The target is the protein component of ribonuclease P from Gammaproteobacteria: MSPKSGENAPCRFPKTARLGTAADFRRVFARPVRSTDDYFTVQALSGHAGRARLGLAIAKRHVRRAVDRNRLKRIAREVFRHEQMRLAGIDFVVSARAPAATAQRQILAESLRQHFERLHGRIDRTDPQARRGARTSQPR

The starting binder is an antibody Fv: VH: QVQLQQPGTDLVKPGASVKLSCKASGYDLEYSNFHWVKQRPGQGLEWIGNINLEYGFTNQNEKFKNKATLTVDKSSSTAYMHLSSLTSEDSAVYYCAIQGIDDYYWGQGTTLTVSS VL: DIVMTQSQKFMSTSVGDRVSVTCKASQNIGKNVAWYQQKPGQSPKALIYSAKSRHSGVPDRFTGSGSGTDFTLTISDVQSEDLTEYFCEQYLDAPFTFGGGTKLEIK

This is the structural model for those sequences.
Amino acid sequence: MSPKSGENAPCRFPKTARLGTAADFRRVFARPVRSTDDYFTVQALSGHAGRARLGLAIAKRHVRRAVDRNRLKRIAREVFRHEQMRLAGIDFVVSARAPAATAQRQILAESLRQHFERLHGRIDRTDPQARRGARTSQPR
Amino acid sequence: QVQLQQPGTDLVKPGASVKLSCKASGYDLEYSNFHWVKQRPGQGLEWIGNINLEYGFTNQNEKFKNKATLTVDKSSSTAYMHLSSLTSEDSAVYYCAIQGIDDYYWGQGTTLTVSS
Amino acid sequence: DIVMTQSQKFMSTSVGDRVSVTCKASQNIGKNVAWYQQKPGQSPKALIYSAKSRHSGVPDRFTGSGSGTDFTLTISDVQSEDLTEYFCEQYLDAPFTFGGGTKLEIK
Repeated sequence: MSPKSGENAPCRFPKTARLGTAADFRRVFARPVRSTDDYFTVQALSGHAGRARLGLAIAKRHVRRAVDRNRLKRIAREVFRHEQMRLAGIDFVVSARAPAATAQRQILAESLRQHFERLHGRIDRTDPQARRGARTSQPR
Repeated sequence: QVQLQQPGTDLVKPGASVKLSCKASGYDLEYSNFHWVKQRPGQGLEWIGNINLEYGFTNQNEKFKNKATLTVDKSSSTAYMHLSSLTSEDSAVYYCAIQGIDDYYWGQGTTLTVSS
Repeated sequence: DIVMTQSQKFMSTSVGDRVSVTCKASQNIGKNVAWYQQKPGQSPKALIYSAKSRHSGVPDRFTGSGSGTDFTLTISDVQSEDLTEYFCEQYLDAPFTFGGGTKLEIK
């Protein structure tokens, strides 16, 4: 097991980073932006709080074995924990599709990172004109 | 691309009930949400509620709690809104809208007229 | 309920101009704002979601801005087909609510 880097608190997954109630899930499900691939459907909506939150909706009808669902939940939490600072202000719900049950961890993790980044871009989208004008100044 | 089909008009008597339909066609409908919106002549838009196609979960405007009941038929990708105890206040255009993956699509609307 | 206010019911503009339609929320709604266009006798058409993001196929002359309580839809290089009505909507919390609308008219 690789040791964590020296970043302690930002990588934690506290209770306030969890989508906690049925009402929270219904709010995200009502008017989300969505991203899907072979492994996951991820839904996102700007939240009330400043920190990102993660909900997991991995249904038995899509992933039959509990051990597989728990594995997918652990992978999703781990990826989210490392992305959380960049995703501030957004609530996410991760749902799994059947091929996720047997896919390698690295493939699943990359799929989730892509979903989080894509959805973040749609919600925090900047004016294309403004983005083209951005550049790095030489430091002094 | 997603398309929504709604009946164009419906005429009903006060006190009756009506069931409005909204059929979605296209791809990637699995996690879609149907929304219902009321627009009376010359007035703004009023959200009635939504229903999730896959799970049947609803959120609803409390104003319509005893007026509108939302249901969905997954096999036909059709959302229904049942309106009861109709009065002239219920005469309006009723739109359905569906949340797609990249877009938000509106139906053509059903014009409901409640008249004696 | 969260009230969405579009203070200008009518705005005059000319083809080629830049016009801004404003919408104010009664409380902080973050970025949970959509903008719609509605032509007479037609259903609304979605333009903007998440305050700033354009829906697929929406011309880049439509720009959304704002966060919190104050939101703006800006139309640059106004075209004749843009002279119609615009609504904002909040979708932070149910019931979702719409602004009263702003009609753009030729000068």

The site centres on target residues R26 to R34, running from a helix through a loop into a strand, and includes L45 to H48, R61 and R122 to D124. Antibody residues carry H: or L: for heavy or light chain and are numbered sequentially along each; target residues have no prefix.

All structures and effects on binding are computed, not measured. Each mutant is compared with the reference, the best design so far.

## Mutant 1

Q: L:L92, in CDR-L3, grazes R27 and S46. What does L:L92Y do?

A: It ranks about the same. Tyrosine lies against H48 and hydrogen-bonds to it, while H:N59 loses its bond to the R26 backbone.

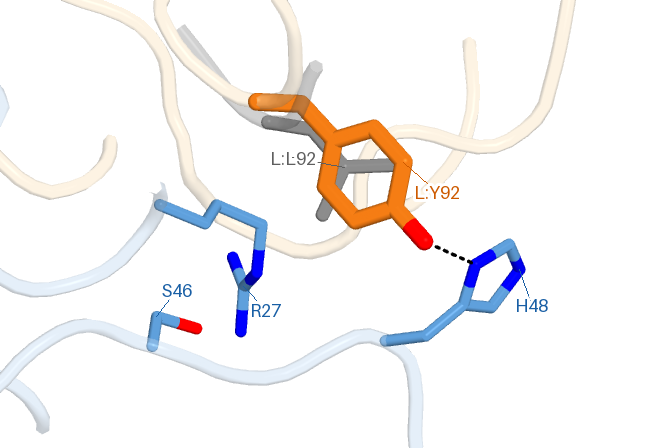
L:L92Y near R27, S46 and H48, with the old side chain gray, the new one orange and target residues blue. Throughout, dashed lines are the polar contacts of just the one model drawn; the text counts only contacts that most of the models share.

## Mutant 2

Q: L:Y91, in CDR-L3, rests against R31 and L45. How does L:Y91W fare?

A: The ranking holds steady. Tryptophan keeps only R31, and the pose shifts, trading hydrogen bonds to F29 and S46 for salt bridges to R97, which may cancel out.

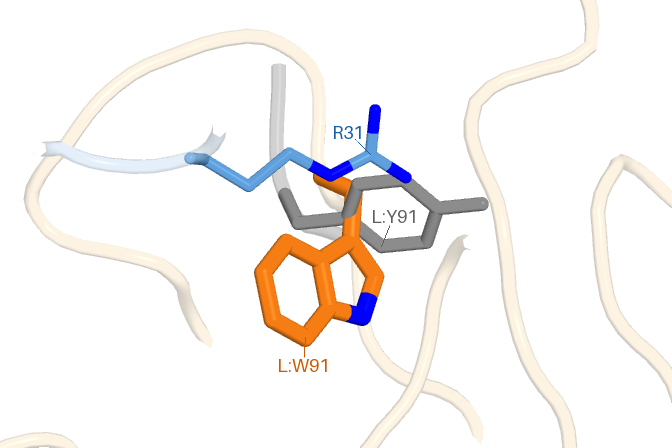
L:Y91W beside R31, with the old binder superposed on the new pose.

## Mutant 3

Q: H:Q99, in CDR-H3, hydrogen-bonds to the P32 backbone. What about the shorter amide of H:Q99N?

A: It ranks better and becomes the reference. The asparagine's backbone bonds to R34, as does H:S32, though bonds to R26 and S46 disappear. A shorter side chain may let the loop settle against the strand.

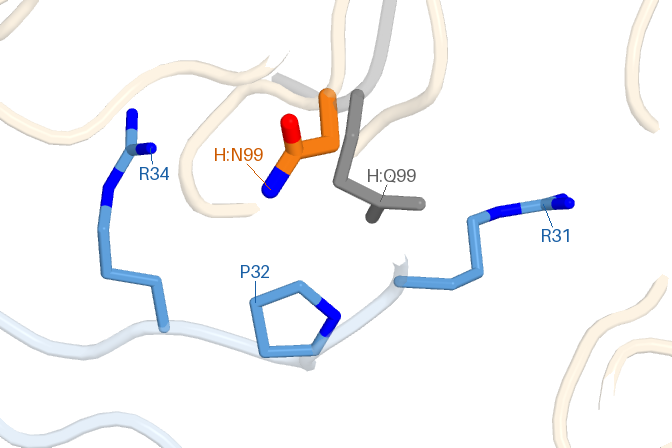
H:Q99N with R31, P32 and R34.

## Mutant 4

Q: H:D102, in CDR-H3, forms a salt bridge with R122. What happens when H:D102N removes its charge?

A: Predicted binding is essentially unchanged. Asparagine still hydrogen-bonds to R122, so a neutral partner seems sufficient.

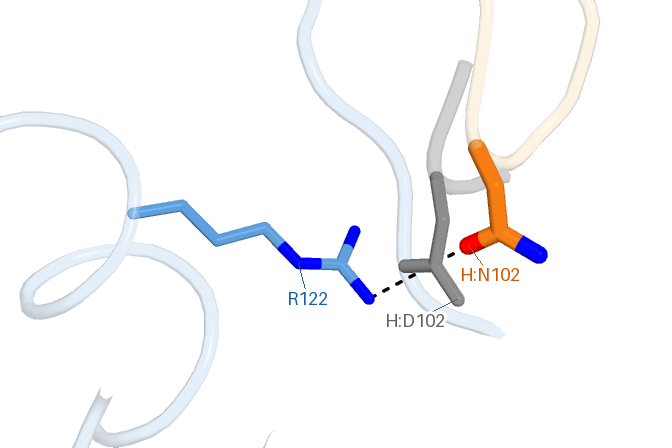
H:D102N beside R122.

## Mutant 5

Q: L:G30 in CDR-L1 and L:H55 in CDR-L2 make no lasting target contact. What comes of L:G30V + L:H55Y?

A: The pair is predicted to bind more tightly, and both edits are carried forward. Valine brushes S46 and G47, tyrosine hydrogen-bonds to R31, and L:N32 regains the S46 backbone. Tyrosine's longer reach is a plausible reason, but neither edit is tested alone.

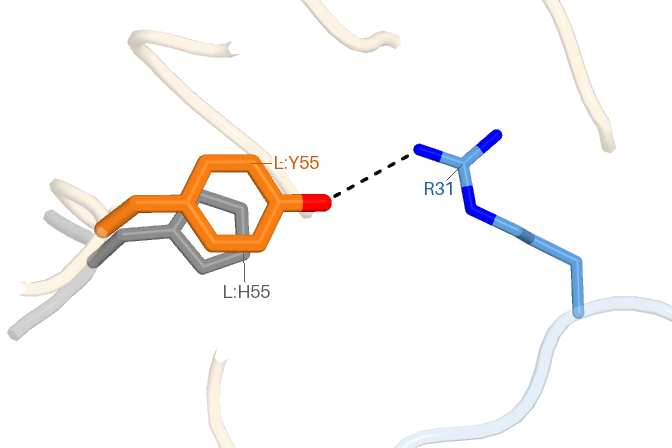
L:H55Y beside R31.

## Mutant 6

Q: H:I101, in CDR-H3, leans on R34 and bonds to R122 through its backbone. How does H:I101D compare?

A: It ranks level with the reference. Aspartate adds a salt bridge to R34 and hydrogen bonds to T36. The cost of stripping water from its charge may offset them.

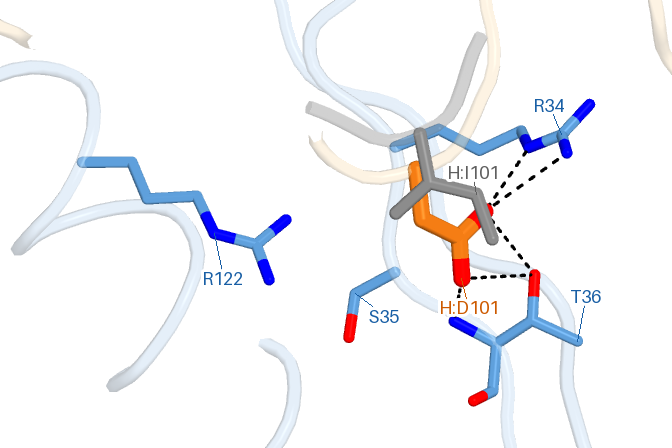
H:I101D with R34, S35, T36 and R122.

## Mutant 7

Q: And if H:I101G removes the side chain that leans on R34?

A: Again the ranking hardly moves. Glycine only skims R34 and loses the R122 bond, suggesting that neither contact contributes much.

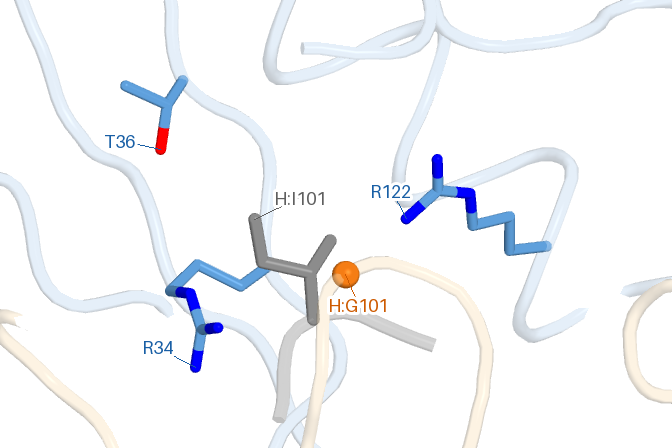
H:I101G with R34, T36 and R122.

## Mutant 8

Q: H:Y31, in CDR-H1, lies against R34, T41 and S95, its backbone bonded to R34; H:I101 contacts R34 and R122. What does H:Y31R + H:I101S do?

A: It ranks about equally. Serine just reaches V33 and R34. Arginine keeps the backbone bond and hydrogen-bonds to T41, which may make up for the lost ring.

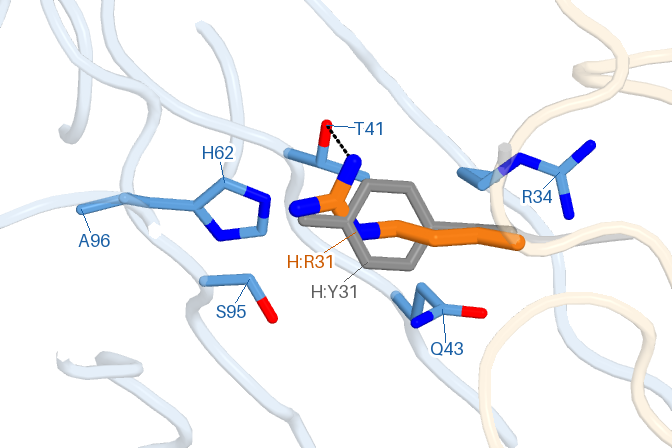
H:Y31R among R34, T41, Q43, H62, S95 and A96.

## Mutant 9

Q: L:E89, in CDR-L3, makes a salt bridge with R31. What follows from L:E89Y?

A: The mutant is predicted to bind more weakly. Tyrosine scarcely meets R31, and L:F96 loses contact with it too. The enclosed arginine probably needs a countercharge, and a bulky ring may crowd it.

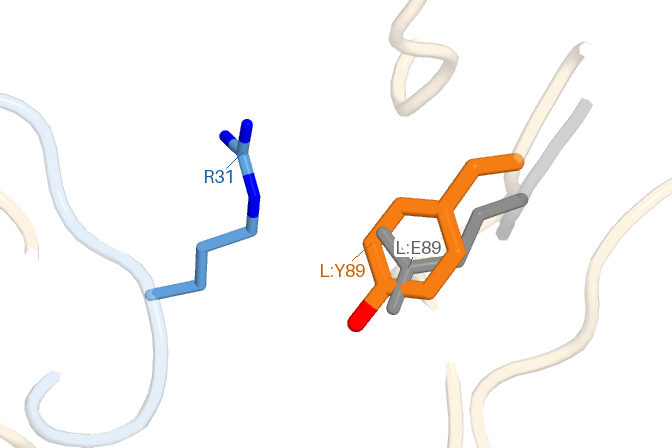
L:E89Y beside R31.

## Mutant 10

Q: In the current reference, L:L92 touches H48 and bonds to R27 through its backbone. How does L:L92Y do here?

A: It makes no appreciable difference. Tyrosine keeps the backbone bond and rests on R27 instead of H48, while L:D93 gains a salt bridge to R27. A ring seems to offer no advantage over leucine.

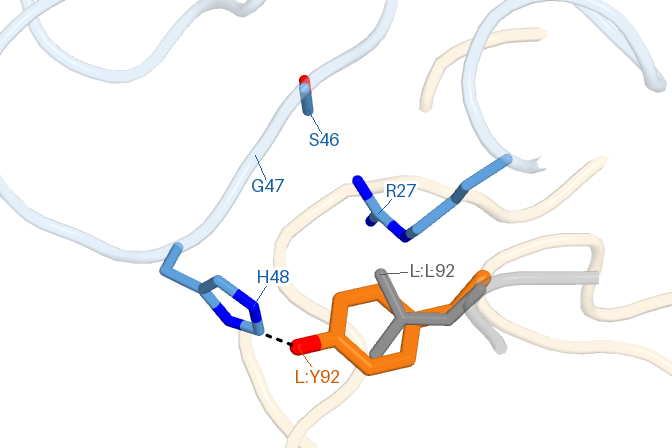
L:L92Y with R27, S46, G47 and H48.

## Mutant 11

Q: H:I101 contacts R34 and R122, and L:K31, in CDR-L1, pairs with D124. What about H:I101G + L:K31R?

A: The two together tie with the reference. Glycine again skims R34, while arginine keeps the salt bridge and adds packing and a hydrogen bond at I123. Either positive residue appears to serve.

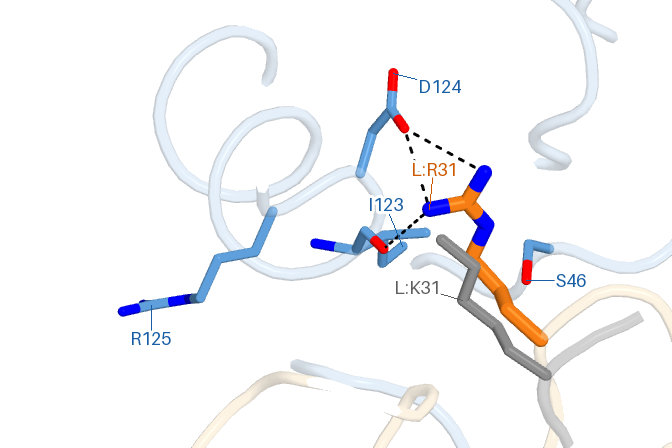
L:K31R with S46, I123, D124 and R125.

## Mutant 12

Q: H:N33, in CDR-H1, touches A30 and bonds to the F29 backbone; L:E89 pairs with R31. How does H:N33V + L:E89D rank?

A: About the same. Valine keeps A30 but cannot make the hydrogen bond, while H:N50 gains one to the A30 backbone. Aspartate preserves the salt bridge, suggesting that charge matters more than length at L:89.

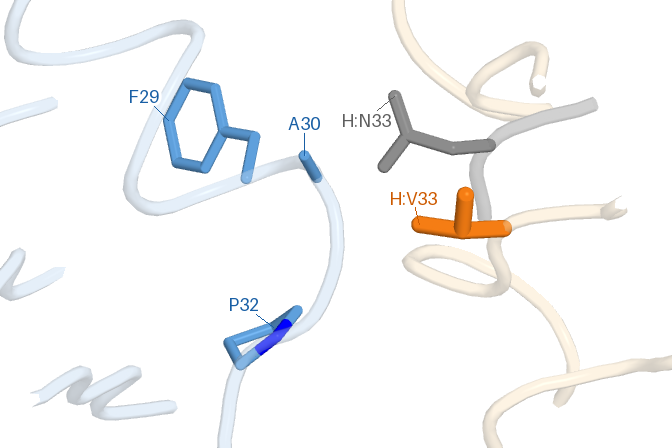
H:N33V with F29, A30 and P32.

## Mutant 13

Q: The framework residue L:Y49 sits against V33. What is the effect of L:Y49R?

A: It ranks worse. Arginine still touches V33, and H:I101 loses its R122 bond, but that loss was tolerated earlier, so the contacts explain little. Repulsion from nearby R122 and R125 is one possibility.

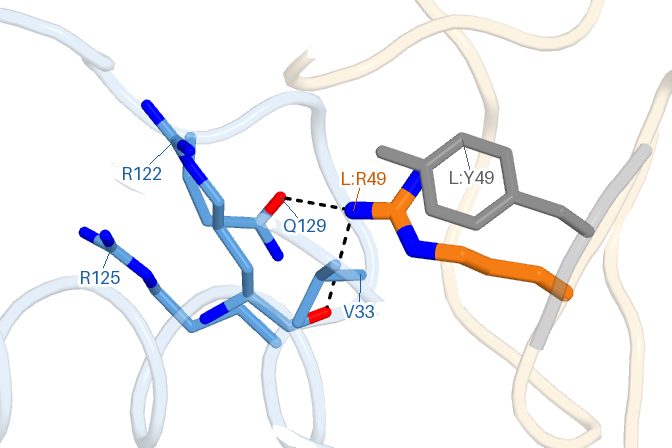
L:Y49R with V33, R122, R125 and Q129.

## Mutant 14

Q: H:N50, in CDR-H2, rests on A30. What does H:N50L change?

A: Predicted binding stays level. Leucine covers the same alanine, and H:N33 now bonds to the A30 backbone. This small methyl group seems to accept either neighbour.

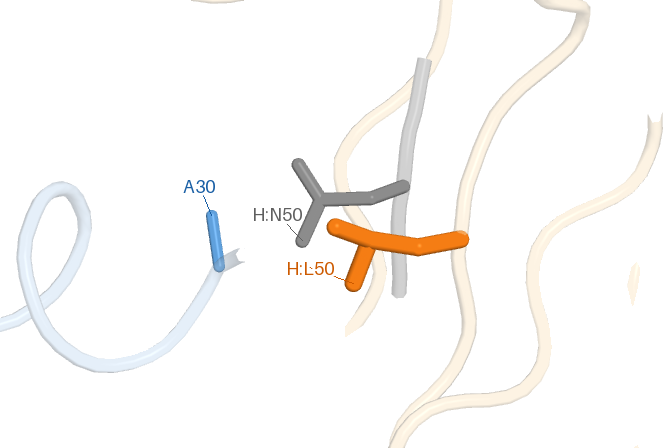
H:N50L beside A30.

## Mutant 15

Q: L:L92 still touches H48, with its backbone bonded to R27. What happens with L:L92D?

A: It ranks better and becomes the reference. Aspartate keeps both contacts and adds a salt bridge to R27 and a hydrogen bond to H48. Tyrosine's bond to H48 brought no gain, nor did the L:D93 bridge to R27, so the likely advantage is one carboxylate engaging both.

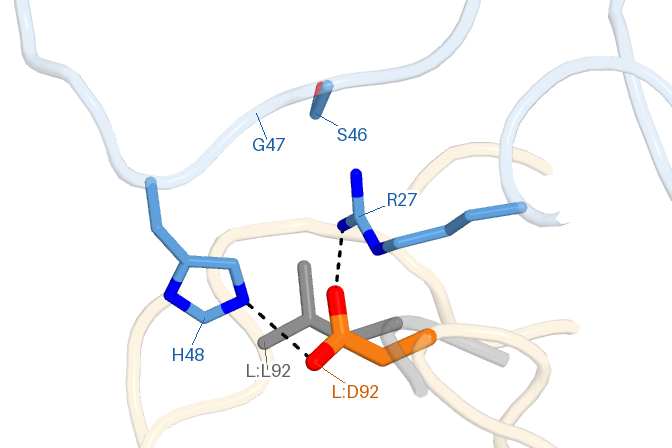
L:L92D with R27, S46, G47 and H48.

## What the target wants

The best design carries H:Q99N + L:G30V + L:H55Y + L:L92D. It ranks far better than the start, with a confidently predicted interface: VH: QVQLQQPGTDLVKPGASVKLSCKASGYDLEYSNFHWVKQRPGQGLEWIGNINLEYGFTNQNEKFKNKATLTVDKSSSTAYMHLSSLTSEDSAVYYCAINGIDDYYWGQGTTLTVSS VL: DIVMTQSQKFMSTSVGDRVSVTCKASQNIVKNVAWYQQKPGQSPKALIYSAKSRYSGVPDRFTGSGSGTDFTLTISDVQSEDLTEYFCEQYDDAPFTFGGGTKLEIK

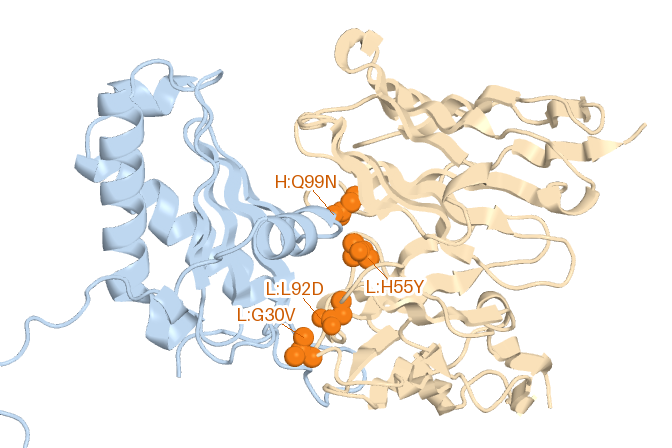
The final complex, with the target pale blue, the binder pale orange and the changed side chains as orange spheres.

The predictions favor a binder built around R31, with an acid at L:89, hydrogen-bonding tyrosines at L:36 and L:55, and the rings of L:Y91, L:F96 and H:Y104 alongside. The support for L:Y55 is shared with its companion edit, valine at L:30. They also favor asparagine at H:99, against P32 and R34, and aspartate at L:92, between R27 and H48.

Elsewhere the modelled interface is more forgiving. H:101 accepts hydrophobic, acidic or tiny residues, H:102 an acid or amide, H:50 an amide or leucine, and L:31 either lysine or arginine opposite D124. Extra contacts at these positions do not by themselves improve the ranking.

The changes to avoid, by these predictions, are replacing the acid facing R31 with a bulky neutral ring and putting arginine at L:49, beside the target's own positive charges.